Researcher: The target is a helix-turn-helix transcriptional regulator from Bifidobacterium, possibly just one domain of it.

Target sequence: MCLAKQQICNYVERISEMLKTSDTSQRDLARLLGVTEQAVSNKMHGKARFSGEELVMMAVFFDVSLDYLTGLSNYPSKIQR

Starting nanobody, numbered sequentially along the chain: QVQLQESGGGLVQAGGSLRLSCAVSGSTVSDLLVGWYRQAPGKQREFVASIFPTGFLKYRDSVKGRFTISRDNAKNTVYLQMNSLKPEDTAVYYCNARDLSEVGVTGNPSYWGQGTQVTVSS

The two are predicted to dock like this:
Amino acid sequence: MCLAKQQICNYVERISEMLKTSDTSQRDLARLLGVTEQAVSNKMHGKARFSGEELVMMAVFFDVSLDYLTGLSNYPSKIQR
Amino acid sequence: QVQLQESGGGLVQAGGSLRLSCAVSGSTVSDLLVGWYRQAPGKQREFVASIFPTGFLKYRDSVKGRFTISRDNAKNTVYLQMNSLKPEDTAVYYCNARDLSEVGVTGNPSYWGQGTQVTVSS
């Protein structure tokens, strides 16, 4: 259960699901985003935040809408145009 | 203004190879998400491969192991090396570029080339 504010800030669960489904490691995610594995781990544990640019890169990589990635929607849609 | 020019298409026998080029002008290629898409007659345009600004590569499953996307920053060009070509790879191939740092209200702007025809005969 996620409170409205916590649901928006807790998009990490959605990202974790996407990593598992796509067989993408946190090491792969670090390479995608151009950051260290430690930085990814910190962001995945809520110790740091993903930037807007990082979220866009992930949405494009996973082929989902930004709304879906951030938990504003439960219906994935393509964001590549 | 970003502009894209594809080249390298043609007619090739099944099992053959082609290398597509996407020359980028108006922006630095390493700042862009550059990808290849293809469209066969009567079908929807589909993703083939992309290279992210960080150098990370993504491929459509059906081309993985046969196609390789790469980037030459000195020539401001992205390549798609297509090996082991099959008749089902026949399509017009389009280059697409996006500047992911320009996220805005209208979404992420993208630019398309004119396309280059790839025909694979059996």

Modeller: All structures and effects here are computed, and none rests on a binding measurement.

Researcher: Do the binder mutations Val105→Ser and Asn108→Ile improve binding, or are they a liability?

Modeller: They improve predicted binding, so this mutant becomes the working design. Both sit in CDR3, where neither original residue has a lasting target contact. Ser105 has none either, but Ile108 grazes the target's Val56 and Val60, while the binder's Val103 loses touch with Val56. A hydrophobic side chain plausibly suits those valines better than an amide, though neither mutation can take the credit alone.

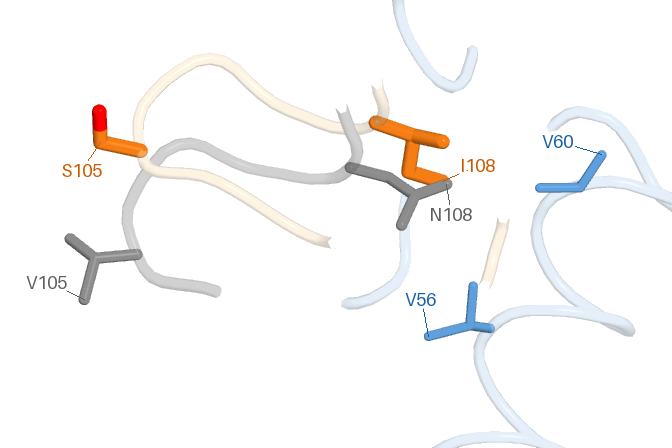
Asn108→Ile and Val105→Ser with target Val56 and Val60; old side chains are gray, new ones orange and target residues blue. Throughout, dashed lines are the polar contacts of just the one model drawn; the text counts only contacts that most of the models share.

Researcher: Rank Lys58→Tyr against the working design: which binds more strongly?

Modeller: The working design, by a wide predicted margin. Lys58, in CDR2, lies against the target's Phe61 and hydrogen-bonds to its backbone. With tyrosine, no reliable binding arrangement emerges. A rigid ring probably cannot reproduce lysine's flexible reach to that backbone.

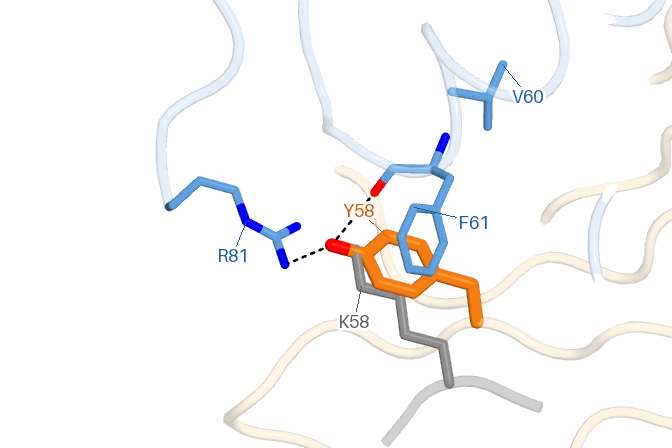
Lys58→Tyr with target Val60, Phe61 and Arg81.

Researcher: What do Phe52→Ile and Lys58→Glu do to binding?

Modeller: They sharply weaken it in the prediction. Phe52, also in CDR2, covers a hydrophobic patch formed by the target's Leu32, Met57, Val60 and Phe61. Isoleucine offers less surface, and glutamate cannot donate a hydrogen bond as Lys58 can. Either could matter, but the mutant's placement is too uncertain to give new contacts.

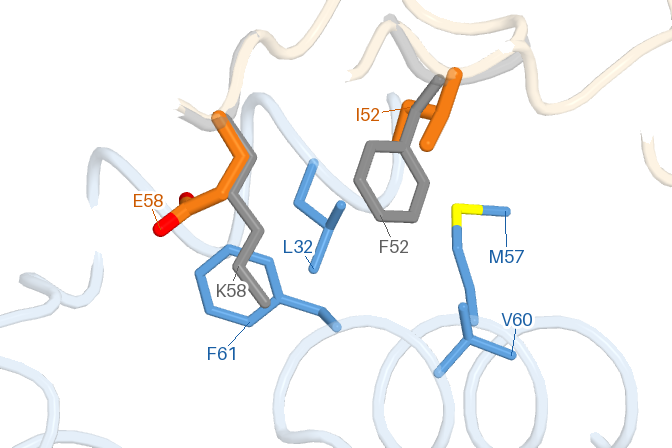
Phe52→Ile and Lys58→Glu, overlaid on the working design's pose, with target Leu32, Met57, Val60 and Phe61.

Researcher: Would you expect Asp31→Thr and Gly104→Ser to loosen the binder's hold?

Modeller: No, the predicted hold is about the same. Position 31 in CDR1 and position 104 in CDR3 make no consistent target contact before or after. The working design stays.

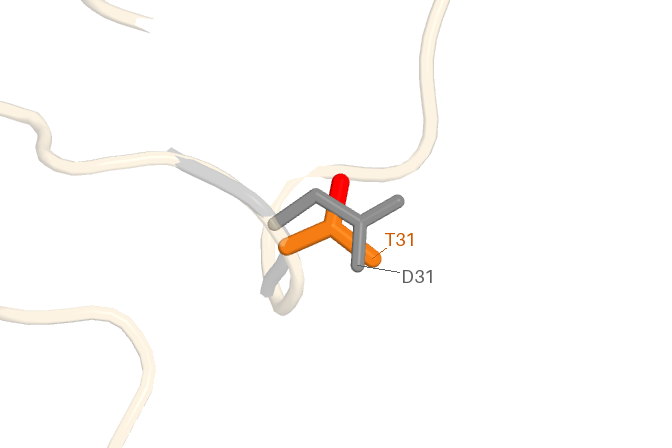
Asp31→Thr, with no target residue near enough to draw.

Researcher: How's binding affected by Thr54→Ser?

Modeller: Negatively, and the predicted loss is large. Thr54, in CDR2, hydrogen-bonds to the backbone of the target's Arg31 and Leu32 and nestles against Leu32 and Gly34. Serine keeps the hydrogen bonds but loses the packing. That suggests threonine's methyl group matters, and a hydroxyl alone is not enough.

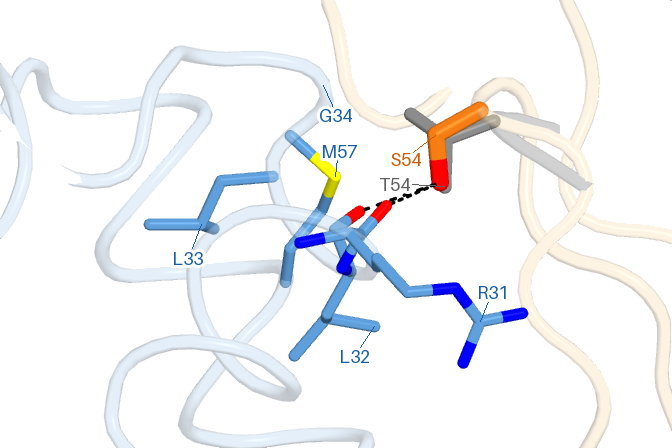
Thr54→Ser with target Arg31, Leu32, Leu33, Gly34 and Met57.

Researcher: Is Leu100→Phe an improvement or a liability?

Modeller: A predicted liability. Leucine and phenylalanine at this CDR3 position both meet the target's Val56 and Met57, so the contacts don't explain the loss. The flat ring may simply fit that helical surface less well.

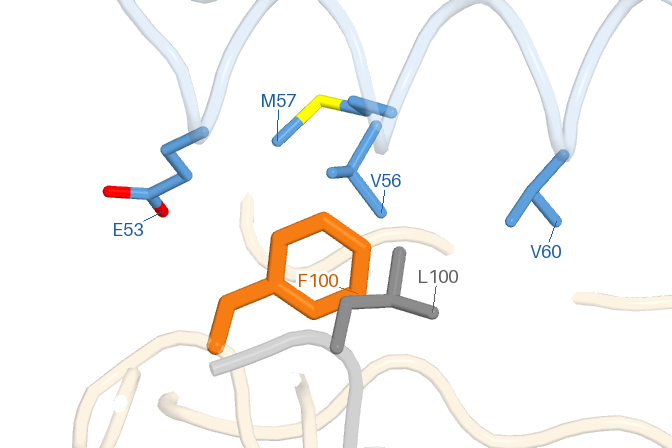
Leu100→Phe with target Glu53, Val56, Met57 and Val60.

Researcher: Which binds more strongly, the Thr54→Lys mutant or the working design?

Modeller: The working design is predicted to. Lysine still touches the target's Gly34 but gives up the backbone hydrogen bonds and the packing against Leu32. Serine loses that packing too, which points to a need for threonine's compact, branched shape. Why lysine costs less than serine is unclear from the contacts.

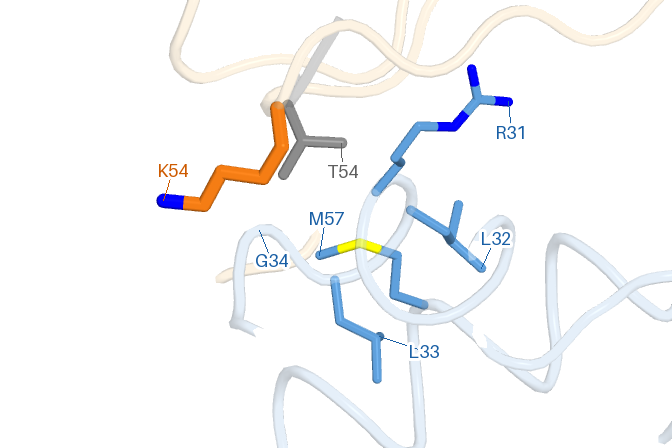
Thr54→Lys with target Arg31, Leu32, Leu33, Gly34 and Met57.

Researcher: What does Val34→Ile do to binding?

Modeller: Nothing notable; predicted binding holds steady. Neither side chain at this CDR1 position engages the target. The binder's Val103 regains contact with the target's Val56, but without evident benefit, so the mutation is not kept.

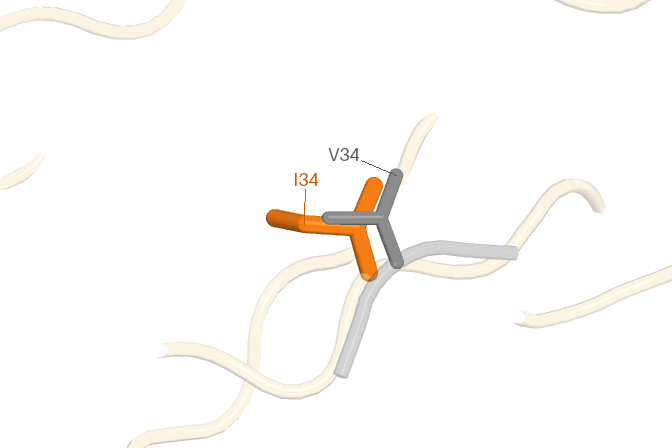
Val34→Ile, with no target residue within drawing range.

Researcher: Would Ser101→Leu and Glu102→Gly loosen the hold?

Modeller: No, the modelled hold is essentially unchanged. Neither original CDR3 residue has a stable target contact, nor does Gly102. Leu101 reaches the target's Glu53, and the binder's Val103 again meets Val56. Leucine is an unremarkable partner for a charged residue, which may be why the new contact adds little. We keep neither mutation.

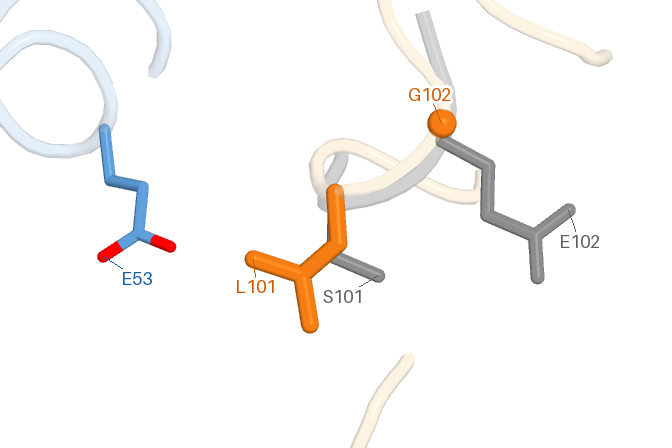
Ser101→Leu and Glu102→Gly with target Glu53.

Researcher: How is binding affected by Thr54→Asn with Lys58→Ile?

Modeller: Very negatively, according to the prediction, which finds no dependable placement for this mutant. The pair replaces both CDR2 residues that hydrogen-bond to the target's backbone. Asparagine lacks threonine's shape, and isoleucine's side chain cannot hydrogen-bond at all, but their shares of the loss cannot be separated.

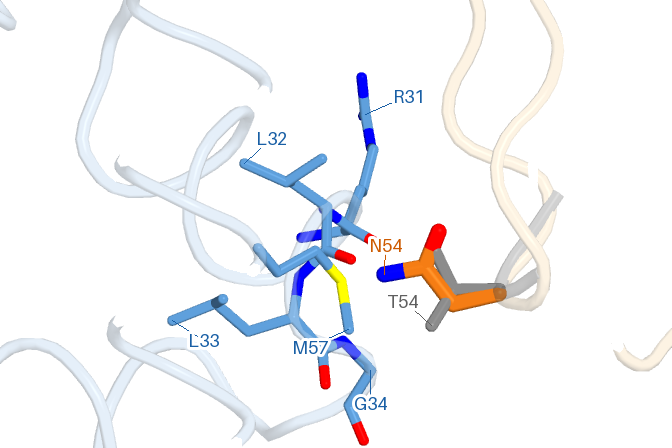
Thr54→Asn, overlaid on the working design's pose, with target Arg31, Leu32, Leu33, Gly34 and Met57.

Researcher: Does Asp31→Thr alone help or hurt?

Modeller: Neither; it's predicted to be neutral. Both residues stay clear of the target, so the binder's negative charge here seems dispensable. The working design is unchanged.

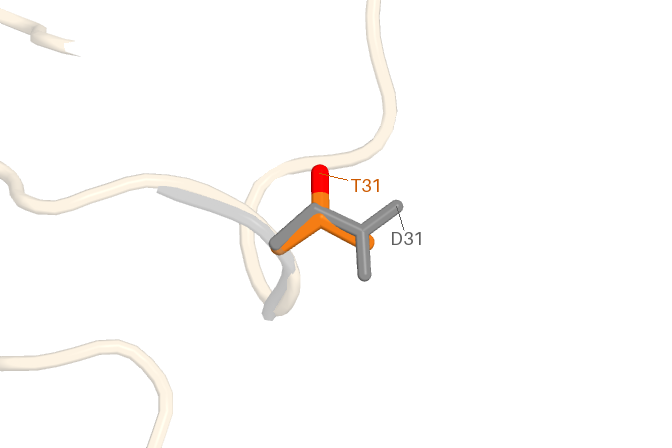
Asp31→Thr alone, with no target residue close enough to show.

Researcher: And how does Gly104→Ser alone rank against the working design?

Modeller: They look equivalent in the prediction. Like glycine, serine forms no persistent target contact. The binder's Thr54 picks up the target's Leu33, and Val103 picks up Val56, with no clear gain, so this is set aside too. The earlier pairing with Asp31→Thr apparently hides no opposing effects.

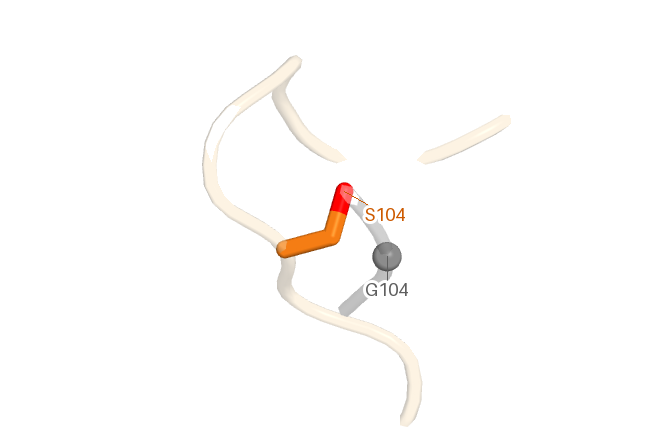
Gly104→Ser, with no target residue near enough to appear.

Researcher: What do Phe56→Tyr and Leu100→Phe do together?

Modeller: They weaken predicted binding. In CDR2, Tyr56 keeps phenylalanine's contacts with the target's Asp28, Arg31, Leu32 and Phe61. Phe100 adds Val60 to its Val56 and Met57 contacts, and the binder's Thr54 gains the target's Leu33. Since Leu100→Phe is unfavorable alone, it could account for the loss; tyrosine shows no sign of rescuing it.

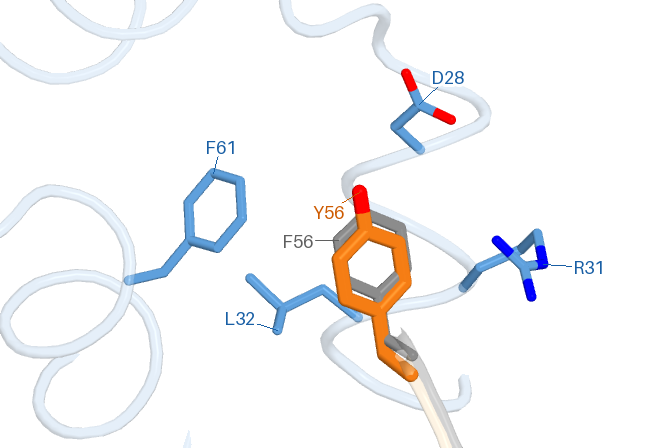
Phe56→Tyr with target Asp28, Arg31, Leu32 and Phe61.

Researcher: Would you expect the binder's Leu33→Ala to loosen its hold?

Modeller: No, it's predicted to tighten it greatly, and this mutant becomes the working design. Leucine and alanine at this CDR1 position both only brush the target's Val60. The changes lie elsewhere: the binder's Leu100 and Ile108 now press against Val60, and Val103 reaches the target's Leu66, although Thr54 loses Gly34. My inference is that removing bulk lets CDR3 settle onto the hydrophobic surface.

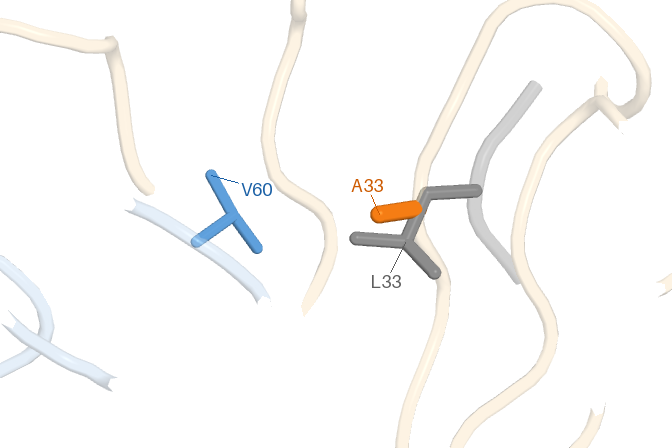
Binder Leu33→Ala with target Val60.

Researcher: How's binding affected by Phe52→Tyr and Val103→Glu?

Modeller: Negatively, in the model. Tyr52 keeps the target's Leu32 and Phe61 but loses Met57 and Val60. Glu103 gives up valine's contacts with Val56 and Leu66. The binder's Pro53 gains Met57, while Ile108 loses Leu66. Both mutations bring polar groups to a hydrophobic surface, so either could be responsible.

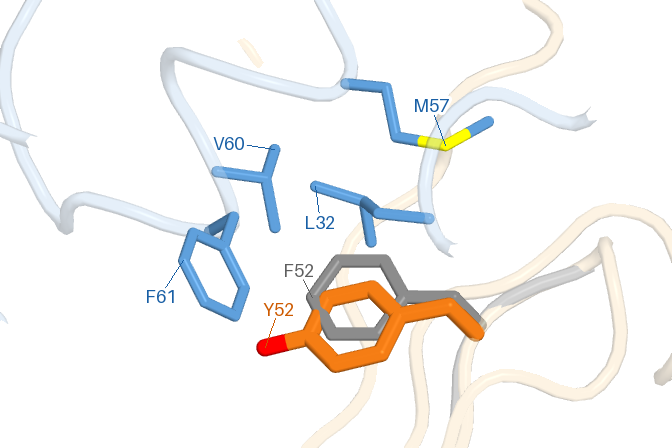
Phe52→Tyr with target Leu32, Met57, Val60 and Phe61.

Researcher: Are Ile108→Leu and Ser110→Lys a gain or a liability?

Modeller: A severe predicted liability. Ile108 rests against the target's Val56, Val60 and Leu66, whereas leucine keeps only the valines. Also in CDR3, Lys110 skims the target's Asp63, where serine has no regular contact. The binder shifts position, and its Val103 loses Leu66 too. Altered branching at 108 or the long, charged lysine could drive that shift.

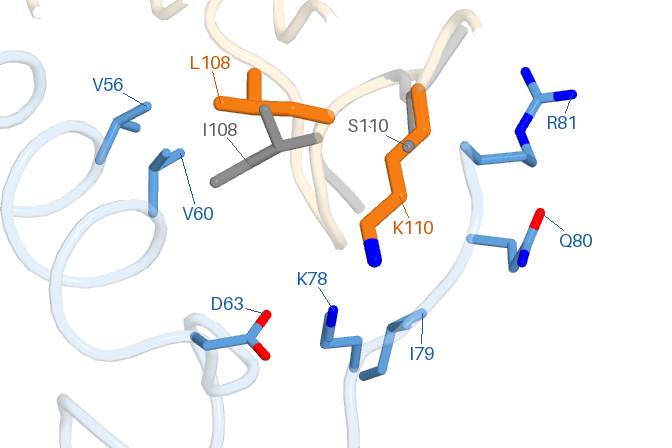
Ile108→Leu and Ser110→Lys with target Val56, Val60, Asp63 and Lys78 through Arg81.

Researcher: Rank Phe56→Trp with Thr106→Asn against the working design.

Modeller: The working design is predicted to bind far more strongly. Trp56 meets the same target residues as phenylalanine: Asp28, Arg31, Leu32 and Phe61. In CDR3, position 106 trades a faint contact with the target's Ile79 for one with Arg81. Such small differences don't explain the drop. The larger ring may fit poorly, but its effect is not isolated.

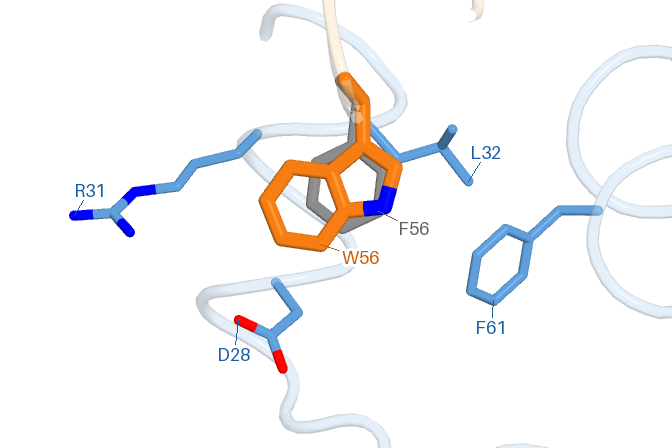
Phe56→Trp with target Asp28, Arg31, Leu32 and Phe61.

Researcher: What does Ile108→Phe do to binding?

Modeller: It greatly weakens predicted binding. Phenylalanine keeps isoleucine's contacts with the target's Val56, Val60 and Leu66 and adds Ala59 and Ile79. Touching more residues need not mean a better fit, and the ring may be the wrong shape for this site.

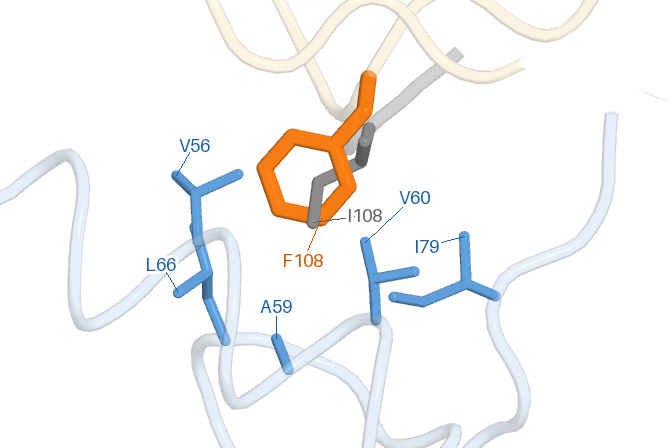
Ile108→Phe with target Val56, Ala59, Val60, Leu66 and Ile79.

Researcher: Which design comes out best overall?

Modeller: The one carrying Leu33→Ala, Val105→Ser and Asn108→Ile. It is predicted to bind far better than the starting nanobody, with moderate confidence in the modelled interface.

Its sequence is: QVQLQESGGGLVQAGGSLRLSCAVSGSTVSDLAVGWYRQAPGKQREFVASIFPTGFLKYRDSVKGRFTISRDNAKNTVYLQMNSLKPEDTAVYYCNARDLSEVGSTGIPSYWGQGTQVTVSS

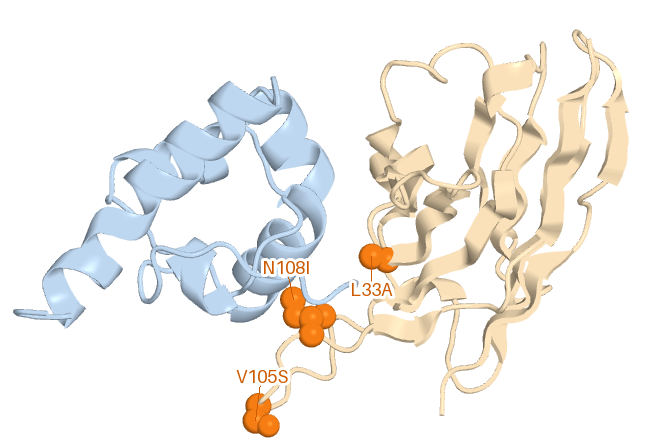
The final complex, with the target pale blue, the binder pale orange and side chains that differ from the start as orange spheres.

Researcher: So what does this target want from a binder?

Modeller: The predictions favor well-fitted hydrophobic packing against its helices, supported by hydrogen bonds to its backbone. In CDR2, they favor Phe52 over the target's Leu32, Met57, Val60 and Phe61, and Phe56 beside Asp28, Arg31, Leu32 and Phe61, though replacements for these appear only in paired mutations. Thr54 supplies both a hydroxyl and close packing at Leu32, and Lys58 supplies a flexible hydrogen-bond donor at Phe61.

In CDR3, they favor branched aliphatic side chains, Leu100, Val103 and Ile108, across the target's Val56, Met57, Val60 and Leu66, with the binder's Arg98 also lying against Val60. A small residue at binder position 33 seems to make room for this. Binder positions 31, 34, 101, 102 and 104 tolerate the changes tried.

The predictions argue against replacing Thr54 or Lys58, placing phenylalanine at 100 or 108 and, more tentatively, adding polar groups at 52 or 103. They reward side-chain shape over added bulk or extra contacts.